Scientist: The target is the KEOPS complex Pcc1-like subunit from an Archaeoglobi archaeon: MSSRHSARIIIESSKAPLLLRVLSPEAQEEISERSSARLRAEEGILEVQIEARDLVSLRAAFNTWGRLLKVSLQLLEEEWGNDF

The starting nanobody, numbered sequentially along its chain, is: QVQLQESGGGLVQAGGSLRLSCAASERTDSIYAIGWFRQGPGKEREFAAAITFKPVIKYYADSVKGRFTISRDNDKNTVYLQMNSLKPDDTAVYYCAASVDEEKLDFFDAGSWDYWGQGTQVTVSS

Backbone model:
């Protein structure tokens, strides 16, 4: 097993447990053999740990998860609009 | 036009801490993301960390994971990079960058960021 590349995405949101439930199936089924993601939620924080076999795969997964998380948060932010 | 000014660089012993600041000429609510890159001696400029603002998401490269924390101030015009457990390999010029165009942004690609500061030197001695 050669060297690994990893990166981390952090979201601070009261929706972290819901995001974990919604996105965990995606992490289990959509990650290629060249990369994987592990999700963990505690105390209003969602952590996405991404691991990949090479830097190109890491960048691809990082950008893909970033977009997925952004869209998921925007869809759930109906409660954010109530803060006005 | 966004202008960025870094500060907080300096000389520190290994194991020490520094906090870098990136002050933006505009409030961060008009900016999609602010990030930090670094360029060590004889190396390419590499991504270290970034924060988006709508929604707030924080991104970290492997080399700084667990040691660096990105944040913004309550007035939303300054982004910080808290650097703990510094190593000699962290020695670099640190640049902050801003993106106003989410669709073209690739966090790892320096060329996809729209605006850049002049950089601040961080030197970690053993």
């Amino acid at each position: 097993m050669s060297s690994r590349h990893s990166a981390r995405i952090i979201i601070e949101s009261s929706k972290a447990p819901l995001l974990l439930r919604v996105l965990s199936p995606e992490a289990q089924e959509e990650i290629s053999e060249r990369s994987s993601a592990r999700l963990r939620a505690e105390e209003g924080i969602l952590e996405v740990q991404i691991e990949a076999r090479d830097l190109v795969s890491l960048r691809a997964a990082f950008n893909t998860w970033g977009r997925l998380l952004k869209v998921s948060l925007q869809l759930l932010e109906e409660e954010w609009g109530n803060d006005f | 036009q966004v202008q960025l000014q870094e500060s907080g660089g300096g000389l520190v012993q290994a194991g020490g801490s520094l906090r870098l600041s990136c002050a933006a000429s505009e409030r961060t609510d008009s900016i999609y993301a602010i990030g930090w890159f670094r360029q060590g001696p004889g190396k390419e400029r590499e991504f270290a960390a970034a924060i988006t603002f709508k929604p707030v998401i924080k991104y970290y490269a492997d080399s700084v994971k667990g040691r660096f924390t990105i944040s913004r101030d309550n007035d939303k015009n300054t982004v910080y990079l808290q650097m703990n457990s510094l190593k000699p390999d962290d020695t670099a010029v640190y640049y902050c960058a801003a993106s106003v165009d989410e669709e073209k942004l690739d966090f790892f690609d320096a060329g996809s960021w729209d605006y850049w500061g002049q950089g601040t030197q961080v030197t970690v001695s053993s």

Colleague: All structures and binding outcomes here are model predictions, not measurements.

Scientist: What does K58N do in the nanobody's CDR2?

Colleague: Predicted binding is reduced. K58 makes a backbone hydrogen bond with target strand residue I10 and a salt bridge with target E12. Asparagine keeps the backbone bond and rests against I10, but loses E12, probably because it is too short to reach. The starting design remains the parent sequence.

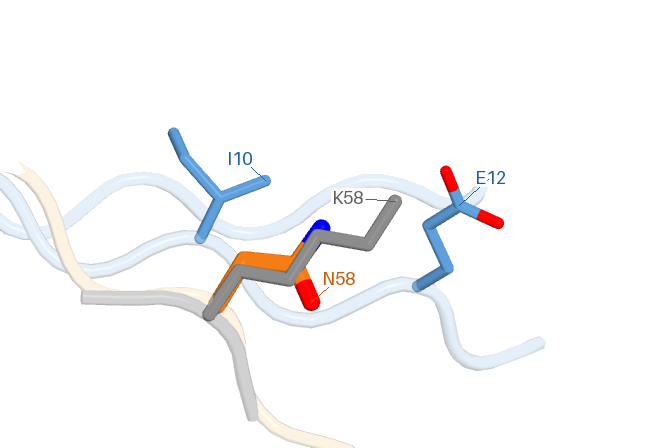
K58N beside target I10 and E12, with the old side chain gray, the new one orange and target residues blue. In every panel, a dashed line is a polar contact in that particular model; the text follows the consensus of the predictions, so the two can differ.

Scientist: And F107Y, in CDR3?

Colleague: Computed binding goes up, and this candidate becomes the parent sequence. Both rings lie against F62 on a target helix. Tyrosine preserves that aromatic pairing and adds a hydroxyl, but no new contact appears to explain the gain.

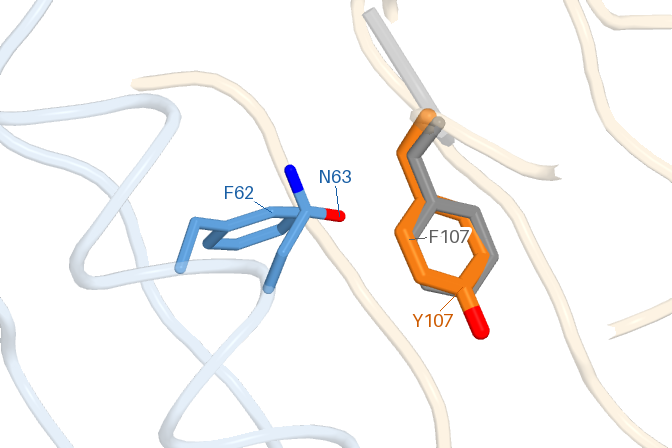
F107Y with target F62 and N63.

Scientist: What about K54G/I57S, both in CDR2?

Colleague: That candidate ranks far lower. Position 54 only grazes target K70 and Q74, as either lysine or glycine. I57, however, nestles among target I11, L69, K70 and L73, whereas serine merely brushes I10, I11 and L73. Losing that hydrophobic packing is the likely cost, although glycine could also loosen the loop.

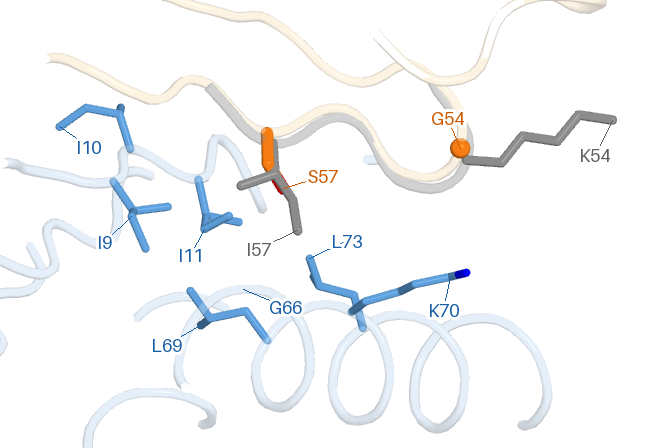
K54G/I57S with target residues including I11, L69, K70 and L73.

Scientist: How does F108Q fare in CDR3?

Colleague: It is computed to be unfavorable. F108 spreads across target L58, R59 and F62, and glutamine retains only F62. Nanobody D106 picks up contact with target R59, but that apparently cannot replace a broad nonpolar ring against the helix.

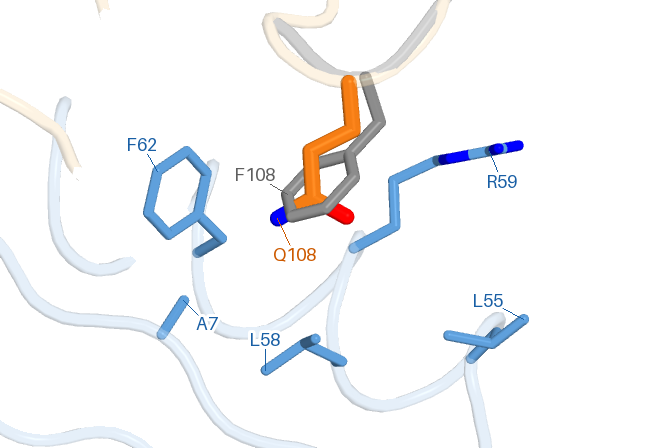
F108Q with target residues including L58, R59 and F62.

Scientist: Suppose we combine I57F/D106R, in CDR2 and CDR3.

Colleague: Predicted binding is greatly reduced. In the parent sequence, I57 fills its hydrophobic site and D106 hydrogen-bonds to target N63. This candidate has no reliable placement on the target, so its contacts cannot be read. The ring might crowd the site, or arginine might be repelled by target R59.

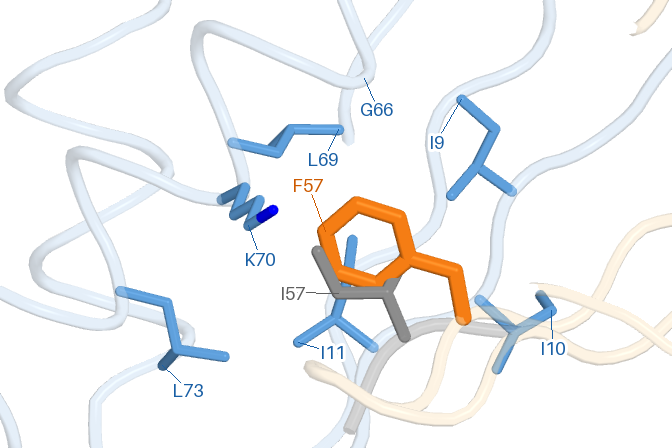
I57F with target residues including I11, L69, K70 and L73.

Scientist: What happens with Y59W in CDR2?

Colleague: Computed binding goes down sharply. Tryptophan touches the same target residues as tyrosine, I9, F62 and G66, where strand meets helix. Elsewhere, though, nanobody framework residue F47 loses target F62, and D106 loses its hydrogen bond to target N63. The larger ring may push the surrounding surfaces apart.

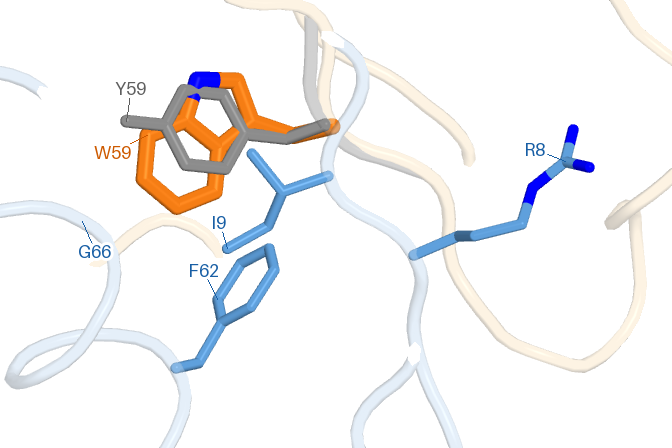
Y59W with target R8, I9, F62 and G66.

Scientist: And the pair Y59W/D106E?

Colleague: It too ranks far below the parent sequence. Tryptophan again keeps tyrosine's partners, while glutamate only skims target N63 where aspartate makes a hydrogen bond. Nanobody I57 loses target L69 and K70, and nanobody D62 loses its backbone bond with target S6. Since Y59W alone is already costly, glutamate's share is unclear.

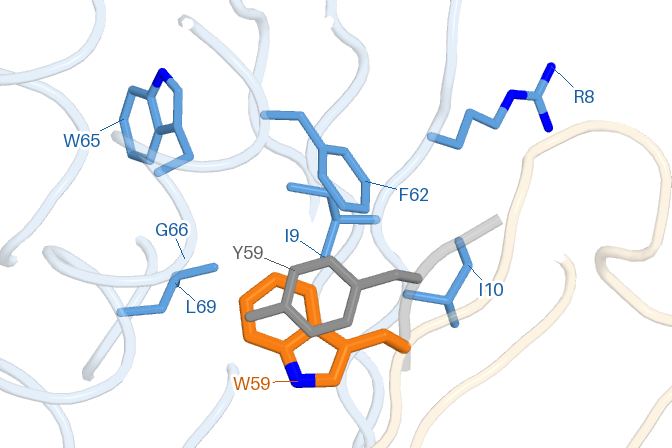
Y59W with target residues including I9, F62, G66 and L69.

Scientist: What does I57S/D106E give?

Colleague: It is computed to be strongly unfavorable, and the binding geometry is too uncertain to describe. Serine removes most of the nonpolar side chain that meets target I11, L69, K70 and L73, while glutamate lengthens the one bonded to target N63. Either could contribute.

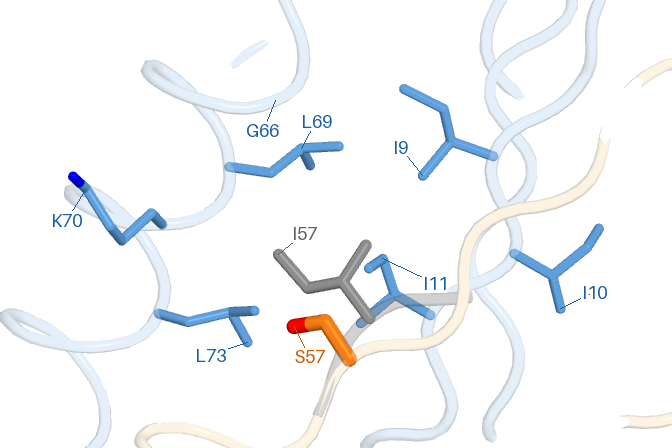
I57S with target residues including I11, L69, K70 and L73.

Scientist: How about the neighboring mutations K58R/Y59S?

Colleague: Predicted binding is much reduced. Arginine keeps the backbone bond to target I10 and the salt bridge to target E12, though not lysine's packing against I10. Serine retains target F62 but gives up I9 and G66. Nanobody Y32 gains contact with target K70, and Y107 a backbone hydrogen bond to target N63. I suspect the gap left by the tyrosine ring outweighs those gains, but the mutations aren't separated.

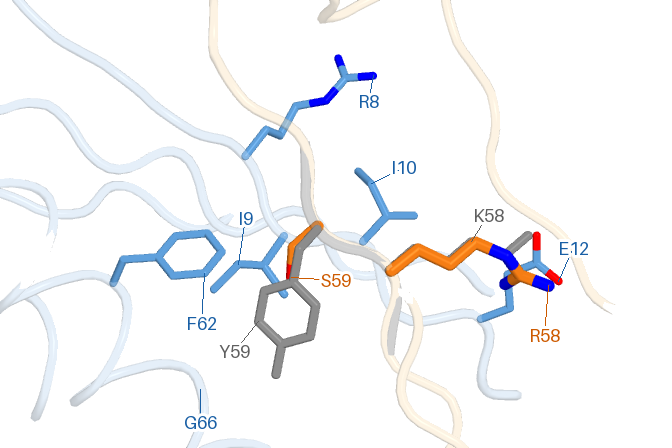
K58R/Y59S with target residues including I9, I10, E12, F62 and G66.

Scientist: What of I57L/E102D, in CDR2 and CDR3?

Colleague: Computed binding goes down. Leucine holds target I11 and L69 but loses K70 and L73. Aspartate keeps glutamate's salt bridge to target K70, without the accompanying packing. Leucine is the same size as isoleucine but branches differently, so shape may matter at 57, though either mutation could be responsible.

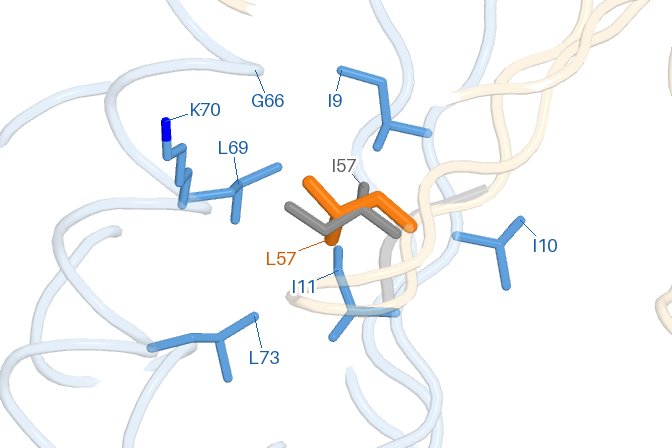
I57L with target residues including I11, L69, K70 and L73.

Scientist: Does Y32R in CDR1 change anything?

Colleague: Predicted binding is essentially unchanged, so the parent sequence stays. Y32 only lightly touches target K70, and arginine finds no consistent partner. Nanobody E102 also loses its packing against K70. Position 32 seems to be peripheral.

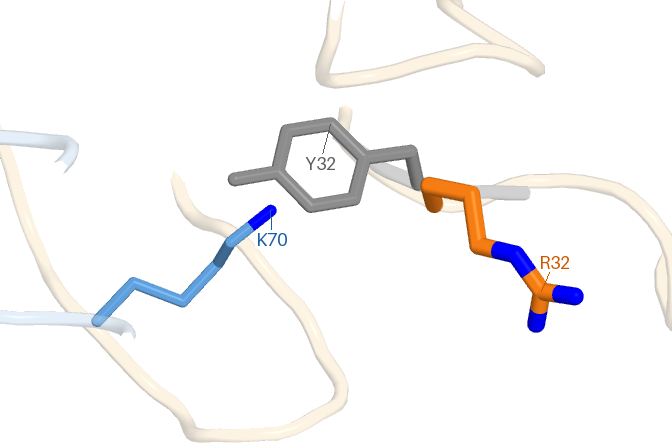
Y32R with target K70.

Scientist: What about D106M/F108Y, both in CDR3?

Colleague: This candidate ranks lower. Methionine lies against target N63 but loses aspartate's hydrogen bond. Tyrosine keeps phenylalanine's contacts with target L58, R59 and F62, and also reaches L55. The extra contact may not repay the lost polar interaction, or the hydroxyl may be poorly suited to nonpolar surroundings.

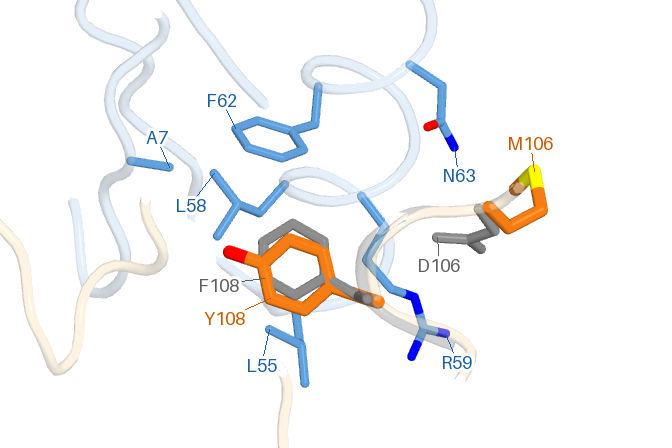
D106M/F108Y with target residues including L55, L58, R59, F62 and N63.

Scientist: And I57N/F108W?

Colleague: Computed binding goes down steeply, and no dependable arrangement of the complex emerges. Asparagine brings a polar amide to the position facing target I11, L69 and L73, and tryptophan enlarges the ring facing target L58, R59 and F62. Both nonpolar sites could be disturbed.

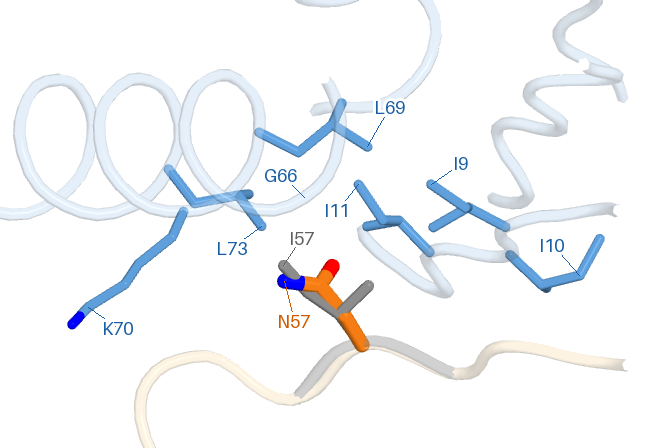
I57N, laid onto the parent sequence's pose, with target residues including I11, L69, K70 and L73.

Scientist: How does V56I/I57L do in CDR2?

Colleague: It ranks far lower. Neither valine nor isoleucine at 56 contacts the target consistently. Leucine at 57 again keeps target I11 and L69 while losing K70 and L73, and nanobody D106 gains contact with target R59. The repeated loss suggests leucine fits less well, but the contacts don't explain why this drop is larger than with I57L/E102D.

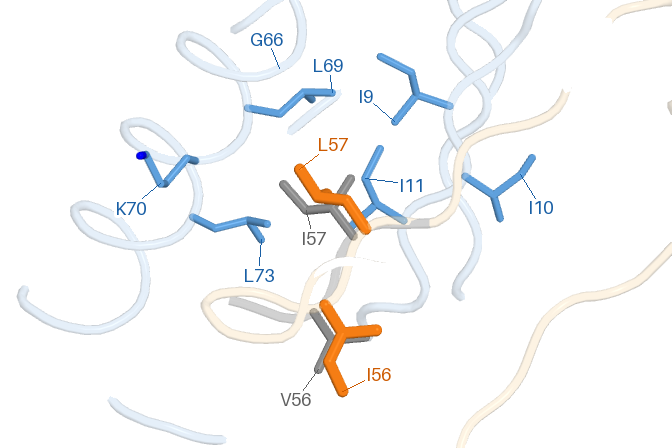
V56I/I57L with target residues including I11, L69, K70 and L73.

Scientist: What is the outcome for K58F/E102D?

Colleague: Predicted binding is improved, and both mutations join F107Y in the parent sequence. Phenylalanine gives up the salt bridge to target E12, but keeps the backbone bond to I10 and lies across both I10 and E12. Covering the strand with a ring may therefore substitute for charge pairing. D102 loses its packing against target K70 but retains the salt bridge. Target R59 also gains contact with nanobody D106 and a salt bridge with nanobody D109. Neither mutation appears alone, so the credit belongs to the pair.

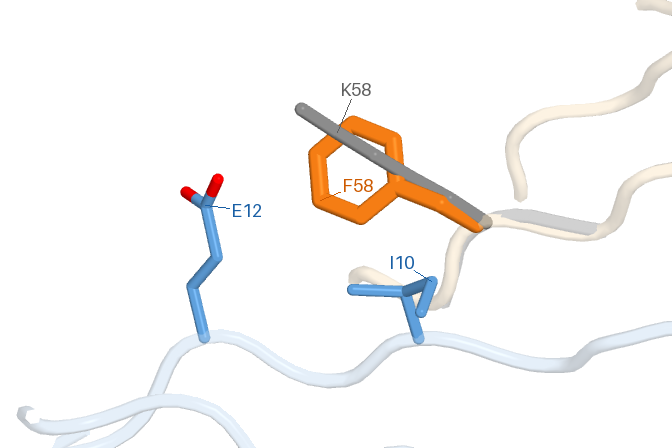
K58F with target I10 and E12.

Scientist: From there, what does F58L/L105F do?

Colleague: It is computed to be unfavorable. Leucine at 58 keeps the backbone bond and packing with target I10 but loses E12, as asparagine does. In CDR3, L105 just grazes target N63, and phenylalanine grazes N63 and R67. Nanobody D106 settles against N63 but stops packing against target R59, and the D109 salt bridge to R59 disappears. Reduced strand coverage and the CDR3 changes could both contribute.

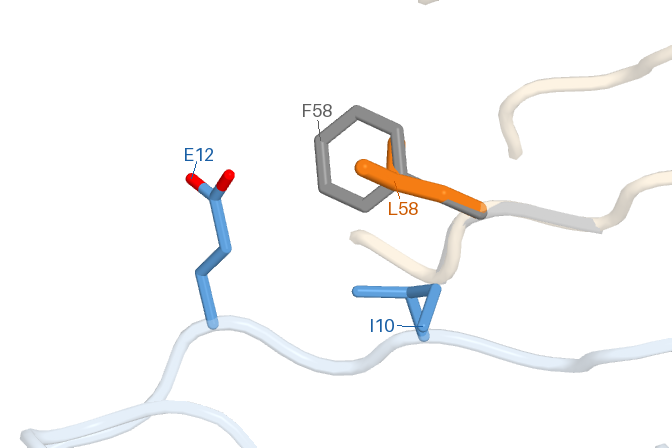
F58L with target I10 and E12.

Scientist: And F58Y/D106H?

Colleague: Computed binding goes down, so the parent sequence is retained. Tyrosine keeps phenylalanine's contacts and adds a hydrogen bond to target E12. Histidine still hydrogen-bonds to target N63 and rests against it, but loses aspartate's packing and salt bridge with target R59. Nanobody D109 loses its bridge to R59 too. The lost charge pairing is the likelier cause, though tyrosine isn't isolated.

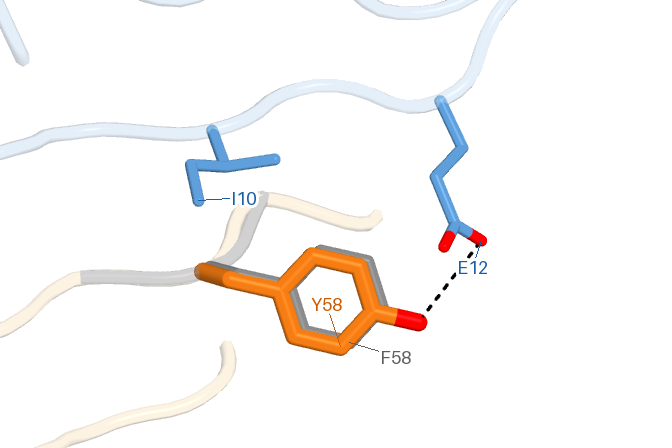
F58Y with target I10 and E12.

Scientist: Which design comes out best overall?

Colleague: The one carrying K58F/E102D/F107Y. It ranks higher than the start, and its predicted interface is moderately confident.

Its sequence is: QVQLQESGGGLVQAGGSLRLSCAASERTDSIYAIGWFRQGPGKEREFAAAITFKPVIFYYADSVKGRFTISRDNDKNTVYLQMNSLKPDDTAVYYCAASVDDEKLDYFDAGSWDYWGQGTQVTVSS

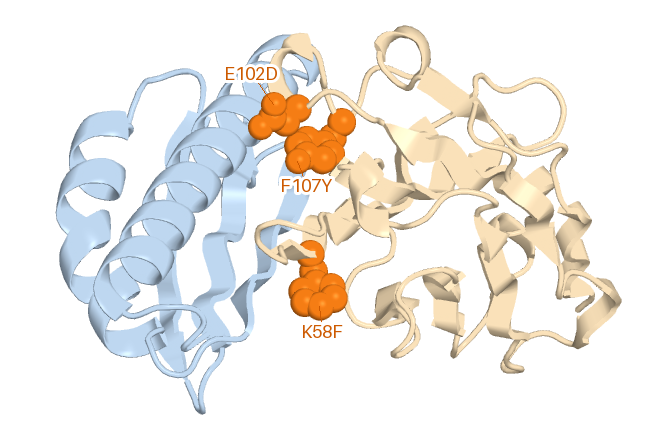
The whole final complex, with the target pale blue, the nanobody pale orange and side chains that differ from the start as orange spheres.

Scientist: So what does this target want from a binder?

Colleague: The predictions favor backbone pairing along its strand, with closely fitted nonpolar side chains against the neighboring helices. Nanobody F58, Y60 and D62 make the backbone bonds to target I10, R8 and S6. At 58, a side chain that reaches E12 seems useful, and the best design uses phenylalanine.

Isoleucine is favored at 57, among target I11, L69, K70 and L73, with P55 alongside, and tyrosine at 59, against target I9, F62 and G66. Target F62 also gathers nanobody F47, Y107 and F108. Tyrosine is preferred to phenylalanine at 107, and phenylalanine to glutamine at 108. Around that core, the predictions favor acidic side chains: nanobody D102 for target K70, D106 for R59 and N63, and D109 for R59.

They argue against enlarging 59 to tryptophan, shortening 58 to asparagine, or stripping the ring from 108. Every candidate that replaces I57 or D106 also ranks lower, so both are best kept, although those replacements always come with a second mutation.